A methionine sits among the charged and polar side chains of a helix in the target, a type II secretion system protein from Synechococcus sp. RSCCF101. The 72-residue minibinder lies across this helix and reaches the neighbouring strand residues. All structures and binding effects described here are inferred by computation, not observed.

Target sequence: MLLGSMALQASALQGRIQEVARWRSRQQEDALRSAAMDWLGRLNRSHGCLIDQASSDWSAGASRPCADAIQLAALQRVEGLDHNGQLLEWTPVPAAAGARLRLQLSGLPGPGSAGVQRQARFWVQLGPAPLRATGLQLEAVGGVGA

Starting binder: MDERDLEAMKRRIREEFSGPYAEERLRELEEFARRNREPETLEEFAEAFFEEHPSMWVLLYPIVEEDRRRRA

Predicted starting complex, target first:
């Protein structure tokens, strides 16, 4: 009786712990997707000529007619609904009609009051004429518990 | 614009998000649709909506592309 009651209480506690973790994971993923969509929207709307260039190449002279230094600095920032972050990578893969997007957000739900930082990798689909981001797939989330 | 198209957009948002993020995206779509009755086609509606909410292009483009293919 007593051992069975303790096992039931431990199982119930583990279930509640798992529910909180799943909720946090879903909230983190929603925030990361939202930030990615917002960033891609800015790229599609204002900087379509940068889409086929890697972010490592954006400050080169070939990219300067497309965006000035202030605009390029703004594209390095990623903002979510309640979160701030940074662009880590934009790498077009023309042969696959897509691109790799990596970004980082801070202040996401997690253990502790300060929030957690997460990095995410997305595959982005690129549509033809005009060249625009037309799809988004979350592939990986990292930086948890680092 | 067809009510079926609006519902398809709402369904897509609910498939990708939950909680407050889904609520905010749905509210943006519903408010825009209420204010903008003039567009006759999904494409016209979508172009105007994406101008105001450019992030939605990435999520909802497949619905617009499917409509375009049906009309071609």
């Amino acid at each position: 009786m007593l051992l069975g009651s303790m096992a039931l209480q431990a199982s119930a506690l583990q279930g509640r712990i798992q529910e909180v973790a799943r909720w946090r994971s879903r909230q983190q993923e929603d925030a990361l997707r939202s930030a990615a969509m917002d960033w891609l929207g800015r790229l599609n709307r204002s900087h379509g000529c940068l889409i086929d260039q890697a972010s490592s190449d954006w400050s080169a002279g070939a990219s300067r007619p497309c965006a000035d230094a202030i605009q390029l600095a703004a594209l390095q920032r990623v903002e979510g609904l309640d979160h701030n972050g940074q662009l880590l990578e934009w790498t077009p893969v023309p042969a696959a009609a897509g691109a790799r997007l990596r970004l980082q957000l801070s202040g996401l739900p997690g253990p502790g009051s300060a929030g957690v930082q997460r990095q995410a990798r997305f595959w982005v689909q690129l549509g033809p004429a005009p060249l625009r981001a037309t799809g988004l797939q979350l592939e990986a989330v990292g930086g948890v518990g680092a | 614009m067809d009510e079926r198209d609006l519902e398809a957009m709402k369904r897509r948002i609910r498939e990708e998000f939950s909680g407050p993020y889904a609520e905010e995206r749905l509210r943006e779509l519903e408010e825009f649709a209420r204010r903008n009755r003039e567009p006759e086609t999904l494409e016209e509606f979508a172009e105007a909506f994406f101008e105001e909410h450019p992030s939605m292009w990435v999520l909802l483009y497949p619905i617009v592309e499917e409509d375009r293919r049906r009309r071609a």

Each round makes one replacement in the incumbent, the best binder so far.

## Round 1: Phe49→Leu

Binder Phe49, in helix 3, has no steady target contact. With Phe49→Leu, the binder is predicted to bind far more tightly, and the replacement is kept. Leu49 makes no steady contact either, but neighbouring Phe50 now rests against target Asn44, Arg45 and Arg132. The smaller side chain may let helix 3 settle more favourably.

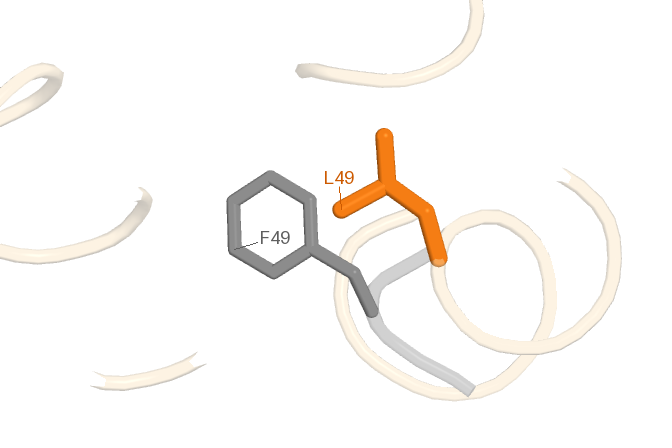
Phe49→Leu, with no target residue near enough to draw; close-ups show old side chains gray, new ones orange and target residues blue. These views use one predicted model apiece and draw its polar contacts as dashes; the description keeps to bonds found in a majority of the models.

## Round 2: Phe50→Tyr

Binder Phe50 lies against target Asn44, Arg45 and Arg132. Introduced into the incumbent, Phe50→Tyr produces a predicted loss in binding. The tyrosine hydrogen-bonds to the Asn44 backbone but leaves Arg45, and binder Glu51 loses its salt bridge to that arginine. The new bond apparently does not repay these losses.

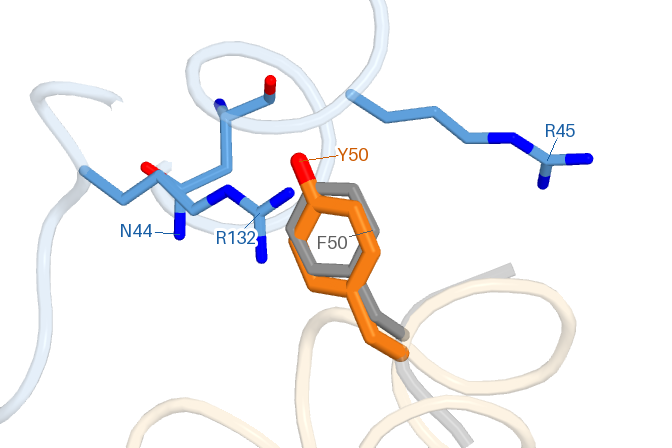
Phe50→Tyr with target Asn44, Arg45 and Arg132.

## Round 3: Phe50→Leu

Phe50→Leu removes the ring that meets those three target residues, and the result is a far looser binder in the model. Leucine only grazes them, which suggests that hydrophobicity needs to come with the reach and flat face of a ring.

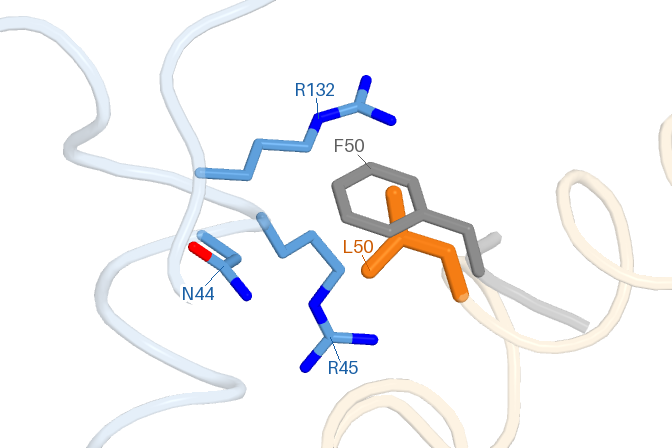
Phe50→Leu with target Asn44, Arg45 and Arg132.

## Round 4: Phe17→Met

Binder Phe17, in the loop after helix 1, covers target Asp30, Arg33, Ser34 and Met37. With Phe17→Met, the binder is expected to bind far less tightly. Only the Ser34 contact survives, and the flanking binder residues lose a salt bridge and a backbone hydrogen bond. A flexible chain probably cannot brace the loop as the ring does.

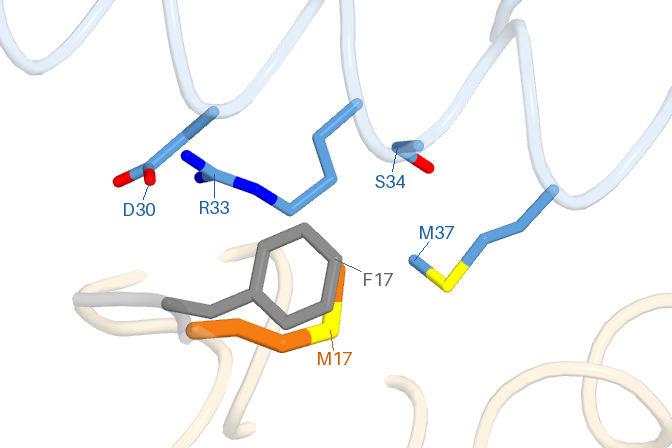
Phe17→Met with target Asp30, Arg33, Ser34 and Met37.

## Round 5: Pro54→Lys

Binder Pro54, in helix 4, nestles against target Gly41 and Arg45. Pro54→Lys produces a large loss in computed binding. The lysine contacts target Arg42 instead and brings its positive charge close to Arg45. Repulsion and the loss of a compact fit over the glycine are both plausible causes.

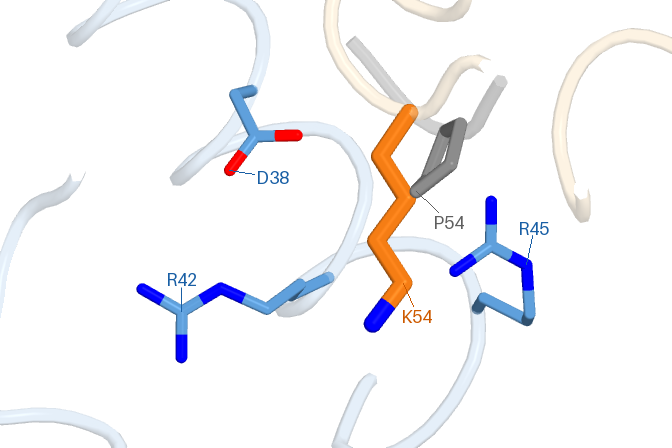
Pro54→Lys with target Asp38, Arg42 and Arg45, the old binder laid onto the new pose.

## Round 6: Phe17→Tyr

Phe17→Tyr adds a hydroxyl to the binder ring that spans target Asp30, Arg33, Ser34 and Met37. The resulting binder is predicted to be looser than the incumbent. Tyrosine holds the first three contacts but loses Met37, as methionine did. Keeping a ring seems to limit the damage, though a polar tip may suit this spot poorly.

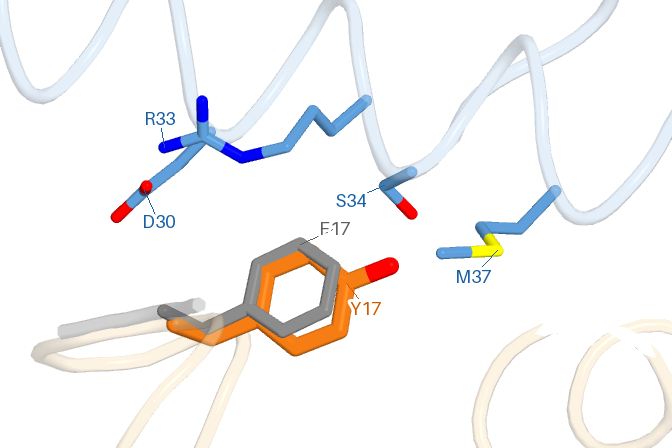
Phe17→Tyr with target Asp30, Arg33, Ser34 and Met37.

## Round 7: Glu16→Arg

Binder Glu16, in helix 1, meets target Arg33 through a salt bridge and a backbone hydrogen bond. With Glu16→Arg, modelled binding is far weaker. The backbone bond remains, but the charge reversal removes the salt bridge and probably sets the two arginines against each other.

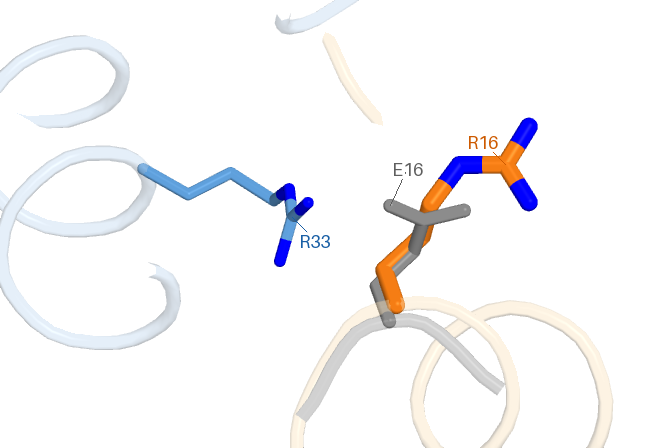
Glu16→Arg with target Arg33.

## Round 8: Ser55→Phe

Binder Ser55, in helix 4, touches target Met37 and Asp38 and hydrogen-bonds to the latter. Ser55→Phe brings a large predicted loss in binding. The ring touches both residues but cannot make that bond, and binder Arg25 loses its salt bridge to Asp38. Crowding the aspartate with nonpolar bulk is the likely cost.

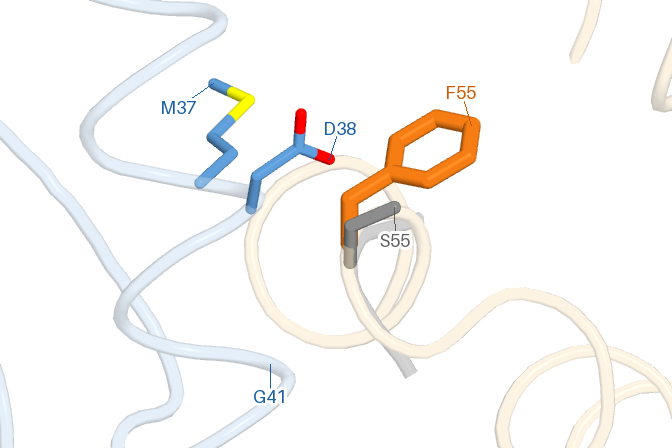
Ser55→Phe with target Met37, Asp38 and Gly41.

## Round 9: Phe50→His

Phe50→His puts a smaller, polar ring where the binder meets target Asn44, Arg45 and Arg132. This binder is computed to be looser than the incumbent. Histidine only brushes Asn44 and Arg132 and misses Arg45. It fares less badly than leucine, perhaps because it is still flat.

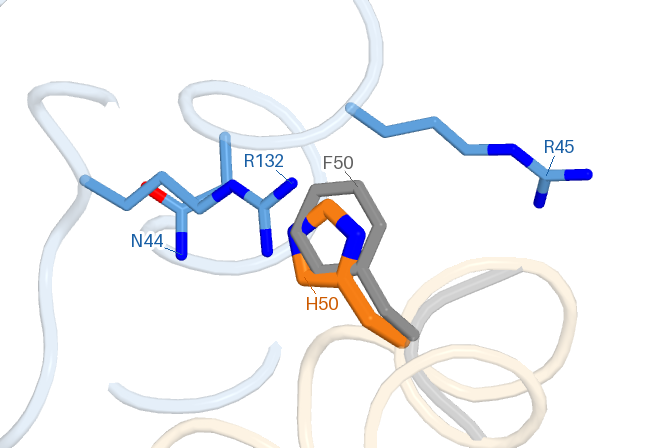
Phe50→His with target Asn44, Arg45 and Arg132.

## Round 10: Glu28→Ile

Binder Glu28, in helix 2, makes no lasting contact with the target. With Glu28→Ile, the binder is predicted to bind more tightly and becomes the incumbent. Ile28 also stays off the interface. Binder Arg25, Trp57 and Val58 gain contacts, while Glu16 loses its salt bridge and Phe50 slips off target Asn44 and Arg45. This mixed exchange does not explain the gain.

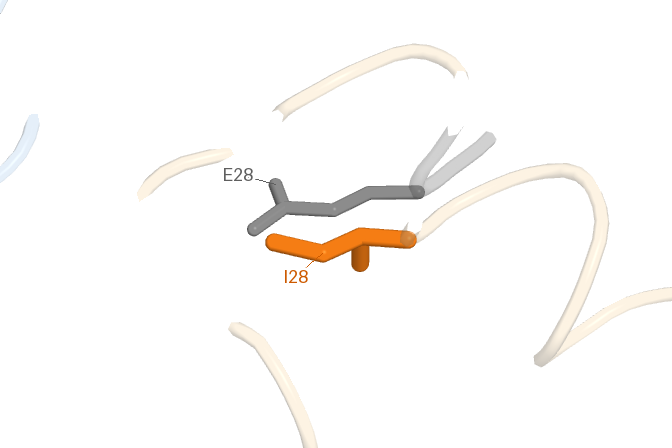
Glu28→Ile, with no target residue near enough to draw.

## Round 11: Arg25→Met

Binder Arg25, in helix 2, touches and hydrogen-bonds to target Ser34 and forms a salt bridge with target Asp38. Introduced into the incumbent, Arg25→Met lowers predicted binding. The methionine leans on target Met37 instead, a nonpolar contact that apparently cannot replace the two polar links.

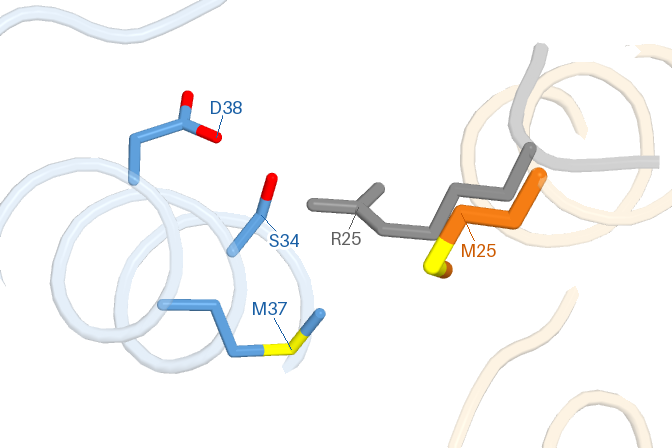
Arg25→Met with target Ser34, Met37 and Asp38.

## Round 12: Ser18→Val

Ser18→Val alters a binder loop residue that hydrogen-bonds to target Asp30 through both side chain and backbone. The result is a far looser binder in the model. Valine keeps the backbone bond and touches target Arg26, but it has no hydroxyl, which probably leaves the aspartate short of a partner.

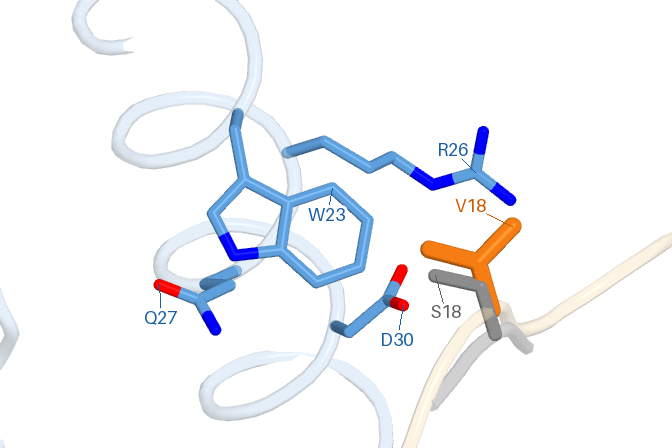
Ser18→Val with target Trp23, Arg26, Gln27 and Asp30.

## Round 13: Tyr21→Phe

Binder Tyr21, in helix 2, lies on target Asp30, Ala31, Ser34 and Leu81 and hydrogen-bonds to target His83. With Tyr21→Phe, the binder is expected to bind about as tightly, and the incumbent stays. Phenylalanine keeps the three helix contacts and drops Leu81 and His83, so the ring seems to matter more than the hydroxyl.

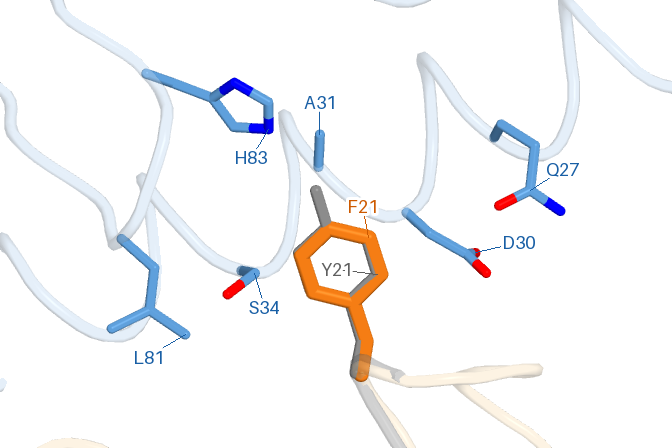
Tyr21→Phe with target Asp30, Ala31, Ser34, Leu81 and His83.

## Round 14: Glu16→Asp

In this incumbent, binder Glu16 holds target Arg33 by a backbone hydrogen bond alone. Glu16→Asp produces a large loss in computed binding. Aspartate keeps that bond and touches Arg33, so the local contacts do not account for the drop. Its shorter reach or weaker preference for helices may contribute.

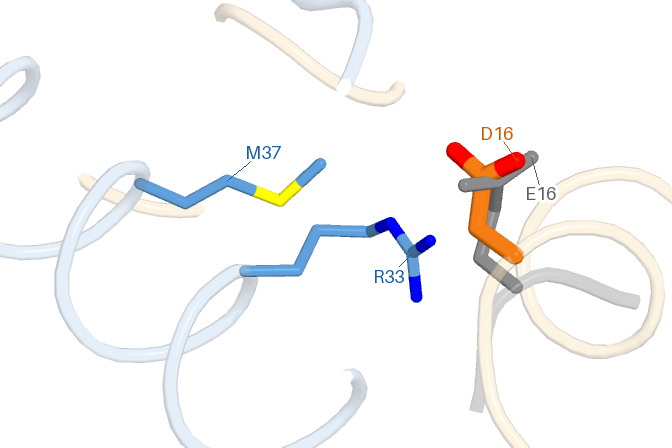
Glu16→Asp with target Arg33 and Met37.

## Round 15: Arg25→Glu

Arg25→Glu reverses the charge of the binder residue linked to target Ser34 and Asp38. The resulting binder is predicted to be far looser. Glutamate loses both links and hardly reaches Ser34, and its negative charge is probably unwelcome near Asp38.

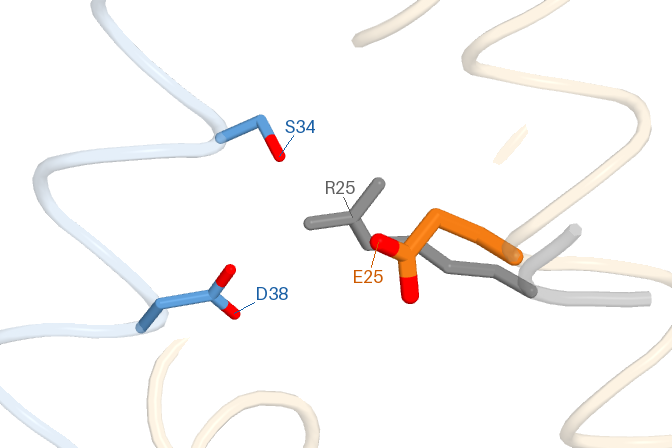
Arg25→Glu with target Ser34 and Asp38.

## Round 16: Tyr21→Arg

Binder Tyr21 spans the target helix at Asp30, Ala31 and Ser34 and reaches Leu81 and His83. With Tyr21→Arg, modelled binding is far weaker. Arginine gains a salt bridge to target Asp82 and still bonds to His83, but leaves Ser34 and Leu81, while binder Arg25 loses its bridge to Asp38. Since phenylalanine is tolerated, the missing ring is a likely cause.

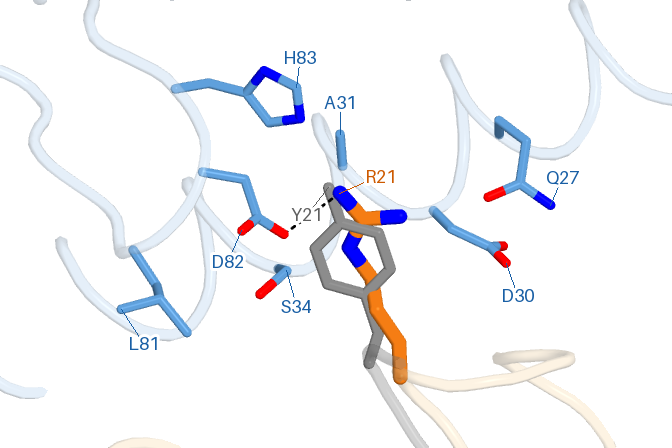
Tyr21→Arg with target Asp30, Ala31, Ser34, Leu81, Asp82 and His83.

## Round 17: Arg25→Ile

Binder Arg25 still engages target Ser34 and Asp38. Arg25→Ile brings a large predicted loss in binding. Like methionine, isoleucine trades those links for contact with target Met37, but here binder Glu51 also lets go of target Arg45. The stiff, branched side chain may be harder to accommodate.

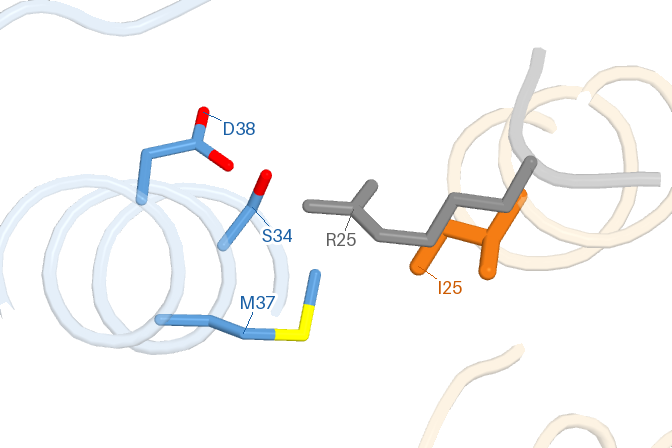
Arg25→Ile with target Ser34, Met37 and Asp38.

## Round 18: Ala46→Leu

Ala46→Leu enlarges a residue in binder helix 3 that has no steady target contact. The result is predicted to be a tighter binder, and it is kept. Leu46 stays clear of the target, but binder Glu16 and Glu47 form salt bridges to target Arg33 and Arg132, and Phe50 regains target Asn44. Binder Arg25 loses its bridge to Asp38. Better packing within the binder may underlie the gain.

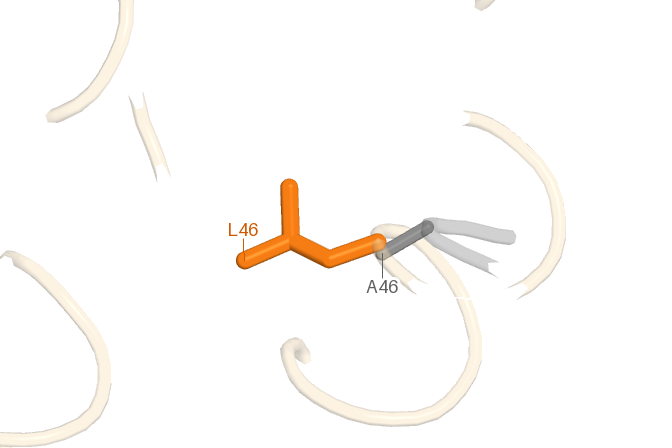
Ala46→Leu, with no target residue near enough to draw.

## The resulting design

The best design carries Phe49→Leu, Glu28→Ile and Ala46→Leu. It is predicted to bind far more tightly than the starting binder, with a confidently modelled interface.

Final binder: MDERDLEAMKRRIREEFSGPYAEERLRILEEFARRNREPETLEEFLEALFEEHPSMWVLLYPIVEEDRRRRA

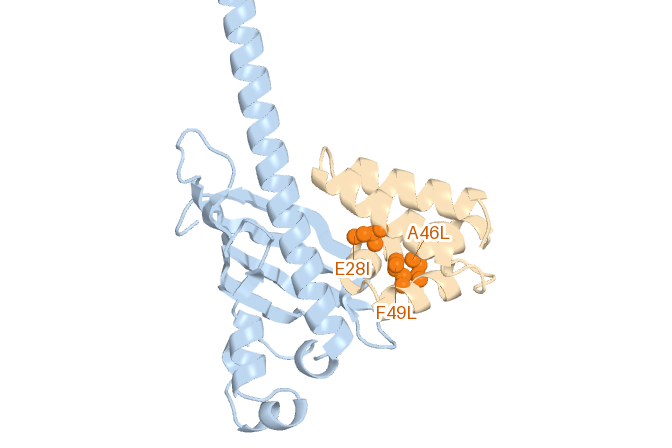
The final complex, with the target pale blue, the binder pale orange and the replaced side chains as orange spheres.

## What the target wants

The predictions favor aromatic rings at three binder positions: phenylalanine at 17 over target Arg33 and Met37, tyrosine or phenylalanine at 21 over Ala31 and Ser34, and phenylalanine at 50 against Asn44, Arg45 and Arg132. They favor serines at 18 and 55 to hydrogen-bond with target Asp30 and Asp38, and proline at 54 over target Gly41. Glutamate is preferred at 16, facing target Arg33, and arginine at 25, beside target Ser34 and Asp38, although their salt bridges come and go. Binder Trp57, Val58, Leu59 and Tyr61 supply further packing but are never varied.

The models argue against like charges near target Arg33, Asp38 or Arg45, nonpolar replacements for the two serines, and hydroxyls on binder Phe17 or Phe50. Every predicted gain comes from an aliphatic side chain at a position without steady target contact (28, 46 and 49), which suggests preserving the contact residues and refining the helices that support them.